Walking an antibody interface on a response regulator receiver protein, mutation by mutation

The most distinctive feature of this site is a tyrosine on the target's surface, sitting at the end of a helix with small and greasy neighbours on one side. It offers a flat aromatic face and a polar hydroxyl, so a binder can pack against it, hydrogen-bond to it, or both. A short way off lies a second helix with a very different character, rich in charge, with two glutamates and an arginine close together and a leucine beside them.

The target is a response regulator receiver protein from Desulfovibrionales, and the sequence may be one domain of a longer protein. The binder is an antibody Fv, with its heavy chain marked H: and its light chain L:.

Target sequence: MLVVDDEQDFVETLVKRMERRGFKVTGVGSGQEALLLLGKEHFDVIILDVMMPGMDGIETLREIKLAWPKIQVILLSGHGGEEMGIRGMAYGAYAYLLKPVALKTIVETAYTAFEEAGVR

Starting design: VH: QVQLQQSGAELMKPGASVKISCKATGYTSTNYFIEWVKQRPGHGLEWIGEINIAFGYTNYNEKFKGKATFTADTSSNTAYMQLSSLTSEDSAVYYCARNDYNGGRGLDYWGQGTSVTVSS VL: DIKMTQSPSSMYASLGERVTITCKASQDIRVGLSWFQQKPGKSPKTLIYRASNLADGVPSRFSGSGSGQDYSLTISSLEYEDMGIYYCLQIYRQPYTFGSGTKLEIK

Co-folded model of the target and the binder:
């Protein structure tokens, strides 16, 4: 599983908590880093913040779905980002979650997305 | 079977407007884009833009902003393209094609085309 | 805008011959390329998506290859029904852009 968010403390916390739930998790701070990593490693589920500075979160979603259409992308959007989350659903996101979001919700959404990414 | 059914040929006067429809049958999802394409003899194929049926989100090729306007009716699974202020340059065959970004198959089904002829 | 340079513009080939058509993108399009066939008076039919994946119902004599900027469509053994115009399309970046087409005729 890959986590993409420019807020370093959030990424570190989420990675640790997801690992305690049995996920193998990698965190990166930008969409460019995420795309480079996807060229080298396989992931079934990506958690992607749409509201990162200097990054078009929807275009990153489109690049992921274009090259790796079986990867399930869960969008995180902050307050005021609900419309961007819905737009992400139009471009093939699995789900969108509004921040602040409970870890339980992220974990449950990730489990369901992982099952729908295939028998892995 | 998925089919895209377009409205019939149009013979138009300069300065008029025309509205072309594209109805999907055999497919119950409404979360996909209709891509609109112009084909003129000797000028190849041009992408006009796209509209999402479920959400109404649009993206236009800059060349066609002000010329083309997209709308959709989710309940009938139908997309529309209106061409305004018609000139002889607008005489072409217009295609709709489906693009389900989640599926990652690009333009997978094409309509039969709608011929628009603008008299000089 | 990403320019798609398609070659040849036209060609003649014999039945059973191997045919190759190329498209070059002006920048890396990360396999975001489709190939279409259009027969006279008909709508386009998608043959290949994401550079190398055969669309449903397309004969296995069609194949696609390439990455980055350079892409090709191959017909391993030409059949009479393969006559028509072939186009590439990039869907990596909007505006989506087509190649100029290759007219394929049989001797």
């Amino acid at each position: 599983m890959l986590v993409v968010d420019d807020e370093q403390d959030f990424v570190e916390t989420l990675v640790k908590r997801m690992e305690r739930r049995g996920f193998k998790v990698t965190g990166v701070g930008s969409g460019q880093e995420a795309l480079l990593l996807l060229g080298k490693e396989h992931f079934d589920v990506i958690i992607l913040d749409v509201m990162m500075p200097g990054m078009d979160g929807i275009e990153t979603l489109r690049e992921i779905k274009l090259a790796w259409p079986k990867i399930q992308v869960i969008l995180l959007s902050g307050h005021g980002g609900e419309e961007m989350g819905i737009r992400g659903m139009a471009y093939g996101a699995y789900a969108y979650l509004l921040k602040p979001v409970a870890l339980k919700t992220i974990v449950e959404t990730a489990y369901t997305a992982f099952e729908e990414a295939g028998v892995r | 079977q998925v089919q895209l059914q377009q409205s019939g040929a149009e013979l138009m006067k300069p300065g008029a407007s025309v509205k072309i429809s594209c109805k999907a049958t055999g497919y119950t999802s409404t979360n996909y884009f209709i891509e609109w394409v112009k084909q003129r003899p000797g000028h190849g194929l041009e992408w006009i833009g796209e509209i999402n049926i479920a959400f109404g989100y649009t993206n236009y090729n800059e060349k066609f902003k002000g010329k083309a306007t997209f709308t959709a009716d989710t309940s009938s699974n139908t997309a529309y393209m209106q061409l305004s202020s018609l000139t002889s340059e607008d005489s072409a065959v217009y295609y709709c094609a489906r693009n389900d970004y989640n599926g990652g198959r690009g333009l997978d089904y094409w309509g039969q085309g709608t011929s628009v002829t603008v008299s000089s | 805008d990403i320019k798609m340079t398609q070659s040849p513009s036209s060609m003649y080939a014999s039945l059973g011959e191997r045919v190759t058509i190329t498209c070059k993108a002006s920048q890396d399009i990360r396999v975001g390329l489709s190939w279409f066939q259009q027969k006279p008076g008909k709508s386009p039919k998608t043959l290949i998506y994401r550079a190398s994946n055969l669309a449903d119902g397309v004969p296995s004599r069609f194949s696609g290859s390439g990455s980055g900027q350079d892409y090709s469509l191959t017909i391993s053994s030409l059949e009479y029904e393969d006559m028509g115009i072939y186009y590439c399309l990039q869907i990596y970046r909007q505006p989506y852009t087509f190649g100029s087409g290759t007219k394929l005729e049989i001797k």

Residues are counted sequentially along each chain, so these are not standard antibody numbers. The structures and the effects of the mutations are all computed from modelled interfaces; nothing here is measured, and whether any of these designs really binds is unknown.

The tyrosine is target Tyr91. In the starting model the heavy chain covers it and its neighbours: H:Phe33 and H:Tyr101 pack against it, H:Glu50 and H:Asn59 hydrogen-bond to it, and H:Phe55 and H:Tyr57 cover Ile86, Met89, Ala90 and Arg87 nearby. The light chain takes the charged helix, with L:Arg30 and L:Arg93 facing Glu59 and Glu63, and L:Ile91 on Leu66. Each mutant below is built on the current lead, meaning the best design so far.

The first mutant is L:Y96F, in CDR-L3. Binding to the target is what is examined, and the predicted result is a loss relative to the current lead, which stays as it was. L:Tyr96 hydrogen-bonds to target Arg62; L:Phe96 makes only slight contact with it. The likely reason is the missing hydroxyl, since phenylalanine keeps the ring but cannot form that bond. H:Tyr101 picks up packing on Arg62, while H:Asn31 loses its bond to the backbone of Met89.

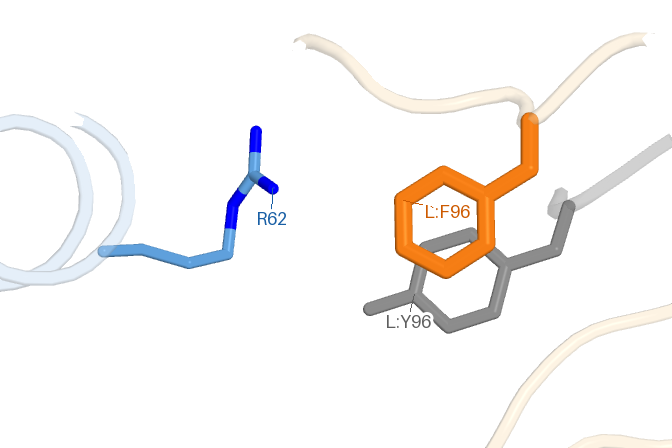
Close-up of L:Y96F with target Arg62; the old side chain is gray, the new one orange and the target residue blue. In every panel, a dashed line is a polar contact in that particular model; the discussion ignores those that don't recur across predictions.

Next is L:Y92H, also in CDR-L3. Model output for this mutant is essentially unaltered binding to the target, so the lead does not change. L:Tyr92 hydrogen-bonds to Glu63 and packs on Glu63 and Leu66, whereas L:His92 only grazes Glu59, Arg62 and Leu66. L:Val31 gains packing on target Ala67, which may make up for some of the loss.

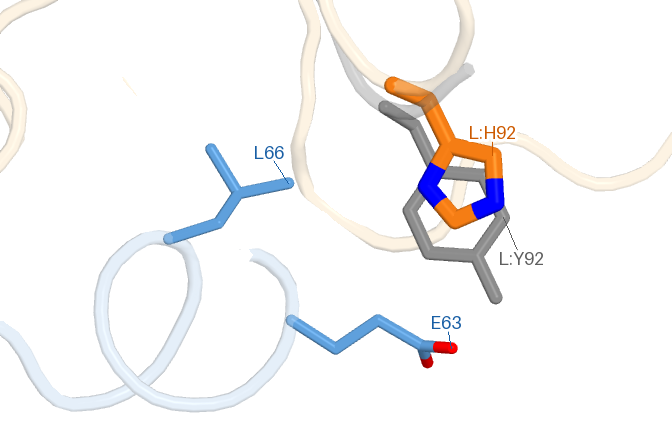
Close-up of L:Y92H with target Glu63 and Leu66.

H:Y57N changes a CDR-H2 residue at the edge of the heavy-chain patch. Set against the current lead, this mutant is predicted to underperform it by a wide margin, and it is dropped. H:Tyr57 packs on target Ile86 and Arg87; H:Asn57 has only glancing contact with Arg87 and Ala90. A small polar side chain probably cannot replace the broad aromatic surface that covered them.

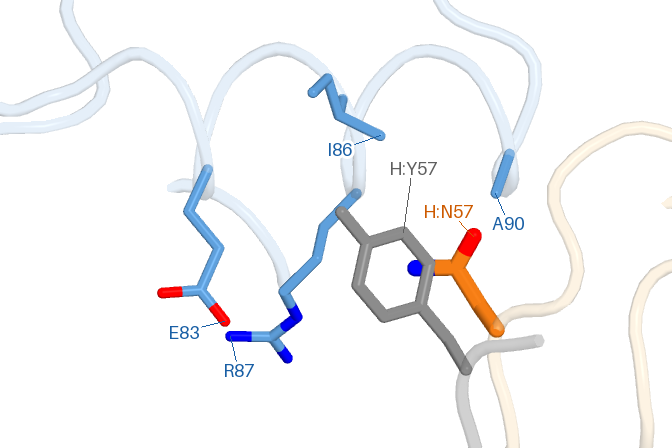
Close-up of H:Y57N with target Glu83, Ile86, Arg87 and Ala90.

The triple mutant H:F33H/L:R93L/L:Y96Q touches CDR-H1 and two positions in CDR-L3. Predicted binding of the target deteriorates sharply, and the lead is kept. H:His33 still packs on Ala90 and Tyr91, as H:Phe33 does. On the light chain, L:Leu93 gives up the salt bridges of L:Arg93 with Glu59 and Glu63, and L:Gln96 no longer holds Arg62 or any other target residue. The lost polar and charged contacts are a reasonable suspect, but the three mutations come together and their shares cannot be separated.

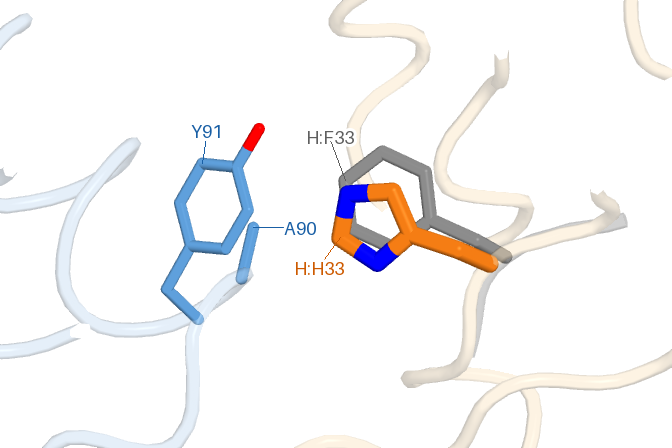
Close-up of H:F33H with target Ala90 and Tyr91.

L:A51V adds a little bulk in CDR-L2, at a position with no steady contact with the target. When it is introduced into the current lead, binding to the target is predicted to improve, and L:A51V is carried forward. L:Val51 does not touch the target either. What changes is L:Val31, in CDR-L1, which now packs on Leu66 and Ala67. Any benefit would have to be indirect, and the contacts do not show how the two residues are linked.

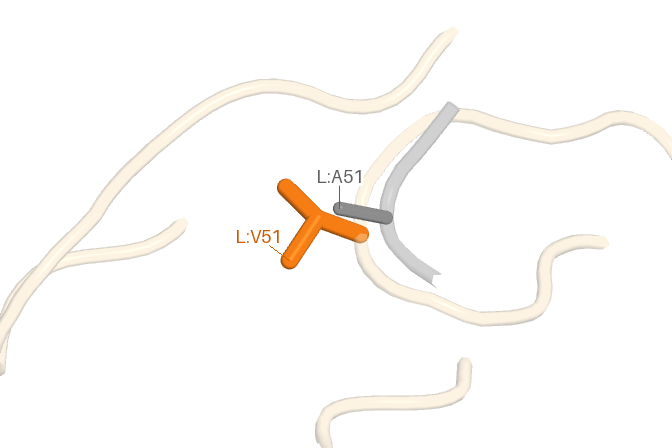
Close-up of L:A51V, where no target residue is close enough to be drawn.

H:N102G strips the side chain from a CDR-H3 residue. Examined for binding to the target, this mutant comes out at predicted parity with the current lead and is not adopted. H:Asn102 hydrogen-bonds to target Lys65, and H:Gly102 still does so through its own backbone, which may be why so little changes. Elsewhere H:Tyr57 gains packing on Ile86, but H:Asn31 loses its bond to the backbone of Met89, H:Asn52 its packing on Ala90, and H:Phe55 its packing on Met89.

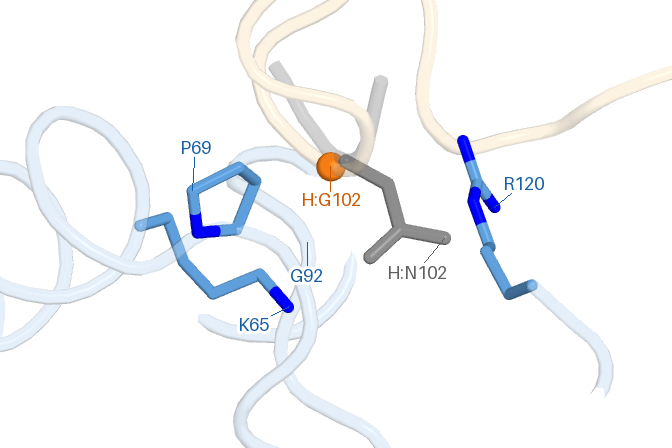
Close-up of H:N102G with target Lys65, Pro69, Gly92 and Arg120.

H:N102R puts a long, charged side chain at the same position. Model output here is improved binding to the target, and H:N102R joins the lead. The hydrogen bond to Lys65 goes, and H:Arg102 packs on Gly92 instead. Its greater length plausibly offers more surface to that loop than asparagine does.

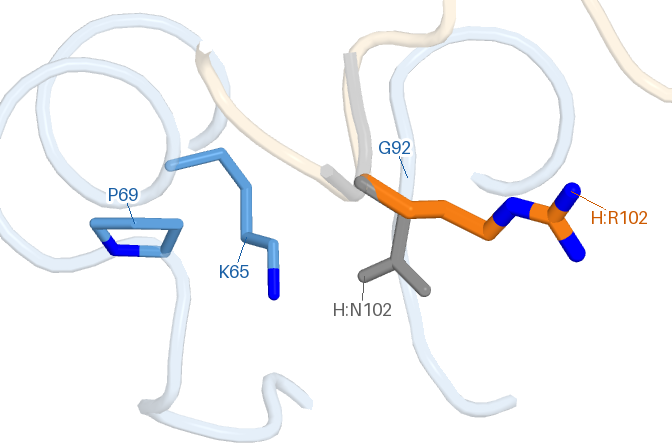
Close-up of H:N102R with target Lys65, Pro69 and Gly92.

H:F55Y adds a hydroxyl to a CDR-H2 aromatic. Against the current lead, this mutant is predicted to match it, so the lead is unchanged. H:Phe55 packs on Ile86, Met89 and Ala90, and H:Tyr55 packs on the same three. Both are large aromatics, which fits the similar result.

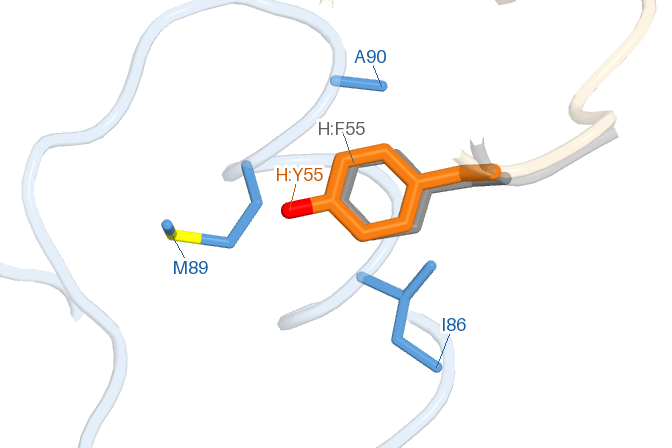
Close-up of H:F55Y with target Ile86, Met89 and Ala90.

L:R30N/L:R50Y/L:I91S changes one residue in each light-chain CDR. Predicted binding after this triple mutation deteriorates badly, and none of it is kept. L:Asn30 loses the salt bridge of L:Arg30 with Glu63. L:Tyr50 packs on Leu66 where L:Arg50 packs on Pro69. L:Ser91 gives up both the packing of L:Ile91 on Leu66 and its backbone hydrogen bond to Arg62. Losing a charge pair and a greasy contact together could plausibly cost this much, but the mutant does not say which matters more.

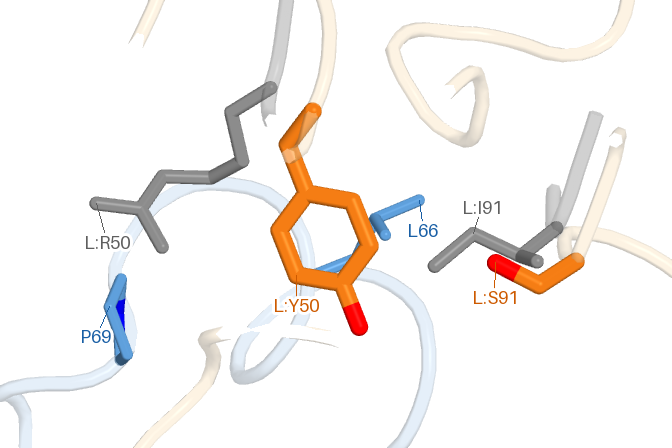
Close-up of L:R50Y and L:I91S with target Leu66 and Pro69.

H:F55Y/L:R50G/L:Q94F brings the CDR-H2 tyrosine back alongside two light-chain mutations. When the three are introduced into the current lead, binding to the target is predicted to improve, and all three are carried forward. H:Tyr55 keeps the packing of H:Phe55. L:Gly50 drops the contact with Pro69, while L:Phe94 packs on Arg62 and Tyr91, which L:Gln94 only brushes. H:F55Y alone made no clear difference, so the gain probably involves the light chain, and the new aromatic contact is a candidate. L:R50G and L:Q94F are not tested apart.

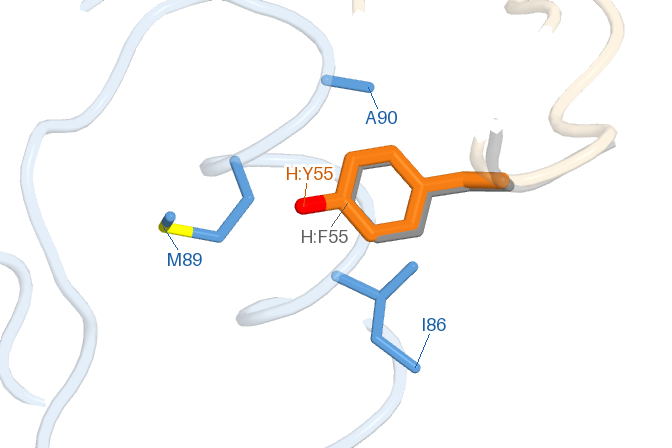
Close-up of H:F55Y, one of the three mutations, with target Ile86, Met89 and Ala90.

L:R93N returns to the CDR-L3 arginine, this time alone. Binding to the target is examined once more, and the prediction is parity with the current lead, which stands. L:Arg93 forms salt bridges with Glu59 and Glu63 but also sits near Arg62, a like charge. L:Asn93 has no steady contact. Removing attraction and repulsion together may roughly cancel out.

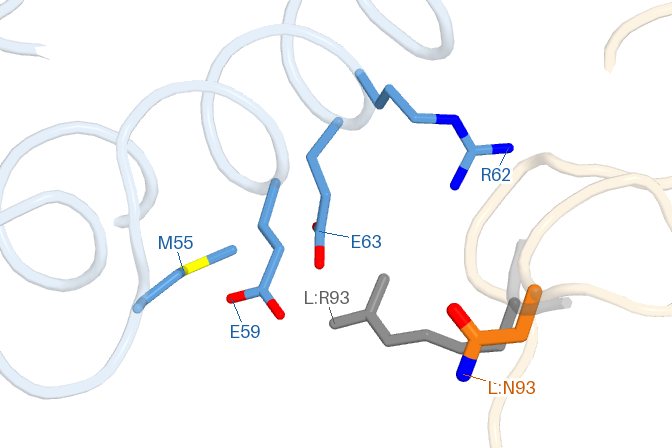
Close-up of L:R93N with target Met55, Glu59, Arg62 and Glu63.

H:N31A trims a CDR-H1 side chain. Model output for this mutant is impaired binding to the target, and the lead stays. H:Asn31 hydrogen-bonds to the backbone of Met89; H:Ala31 cannot, and only skims Met89, Ala90 and Gly92. That lost bond is the likely cause, though L:Tyr92 also loses its hydrogen bond to Glu63.

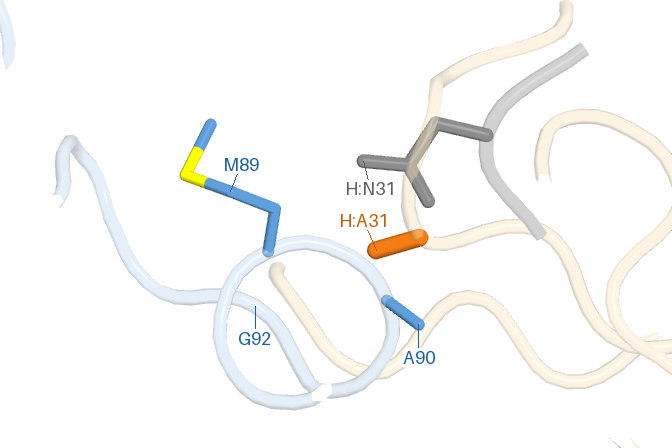
Close-up of H:N31A with target Met89, Ala90 and Gly92.

H:Y55R swaps the CDR-H2 aromatic for a charged chain. Compared with the current lead, it is predicted to underperform by a large margin and is discarded. H:Tyr55 packs on Ile86, Met89 and Ala90, and H:Arg55 barely meets them. A charged group is probably a poor match for this nonpolar patch.

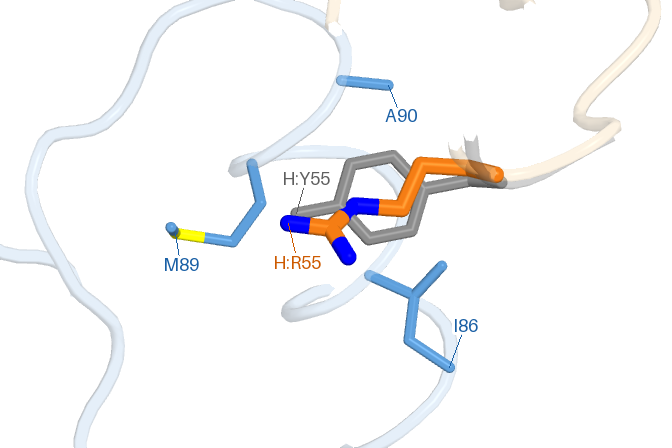
Close-up of H:Y55R with target Ile86, Met89 and Ala90.

L:R30K keeps the positive charge in CDR-L1 but changes its carrier. Predicted binding of the target remains comparable, and the lead is retained. L:Arg30 forms a salt bridge with Glu63, while L:Lys30 is only marginally in contact. The retained charge may still suit this acidic spot.

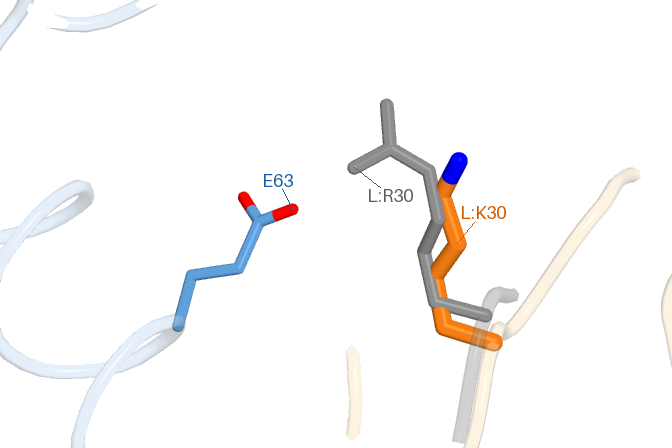
Close-up of L:R30K with target Glu63.

H:N52P places a proline in CDR-H2. Introduced into the current lead, it is predicted to weaken binding, so the lead is unchanged. H:Asn52 packs on Ala90; H:Pro52 has no steady contact. H:Tyr55 also loses Met89 and Ala90, and H:Tyr57 trades its hydrogen bond to Arg87 for packing on Glu83. H:Asn59 gains a bond to Tyr91. Proline's rigidity may disturb the loop, which would fit changes spread over several residues.

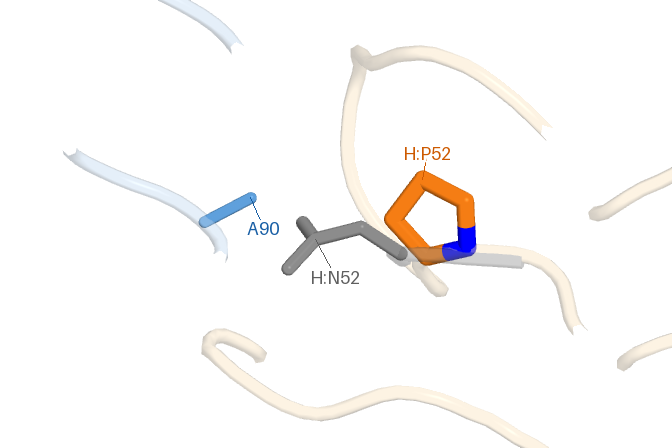
Close-up of H:N52P with target Ala90.

The best design overall is therefore the starting antibody with L:A51V, H:N102R, H:F55Y, L:R50G and L:Q94F. It is predicted to be far better than the start, with a confidently modelled interface.

Final design: VH: QVQLQQSGAELMKPGASVKISCKATGYTSTNYFIEWVKQRPGHGLEWIGEINIAYGYTNYNEKFKGKATFTADTSSNTAYMQLSSLTSEDSAVYYCARNDYRGGRGLDYWGQGTSVTVSS VL: DIKMTQSPSSMYASLGERVTITCKASQDIRVGLSWFQQKPGKSPKTLIYGVSNLADGVPSRFSGSGSGQDYSLTISSLEYEDMGIYYCLQIYRFPYTFGSGTKLEIK

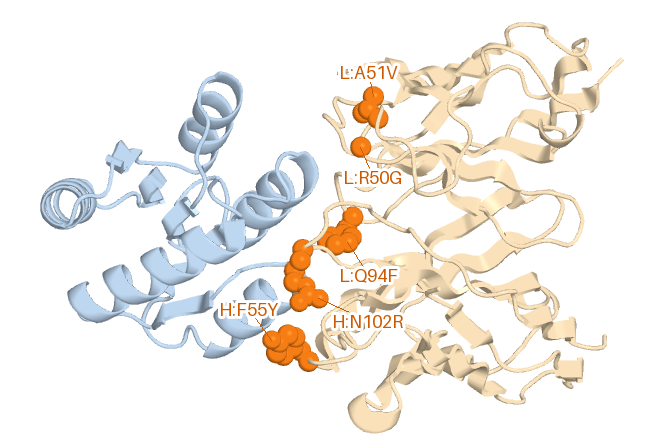
The whole final complex, with the target pale blue, the binder pale orange, and the side chains that differ from the start as orange spheres.

What does this target want from a binder? Around Ile86, Arg87, Met89 and Ala90, the predictions favor large aromatics in CDR-H2. Position H:55 accepts Phe or Tyr but not Arg, and H:57 wants Tyr rather than Asn. H:Asn31 is worth keeping for its polar side chain, and H:52 is a poor place for proline. At H:102, Arg is favored over Asn, with Gly about level with Asn.

On the charged helix, L:Tyr96 earns its place with its hydroxyl near Arg62. L:Arg93 looks replaceable by Asn, despite its salt bridges. L:30 tolerates Lys for Arg, and L:92 tolerates His for Tyr, at least in the designs where they were tried. L:Ile91 covers Leu66 and is best left greasy, though the evidence comes only from a triple mutant. Phe at L:94 is promising, with the same caution, because it arrived together with L:R50G. Val at L:51 helps without touching the target, a reminder that a useful position need not be a contact. Above all, avoid putting charge or small polar groups where an aromatic covers the nonpolar patch.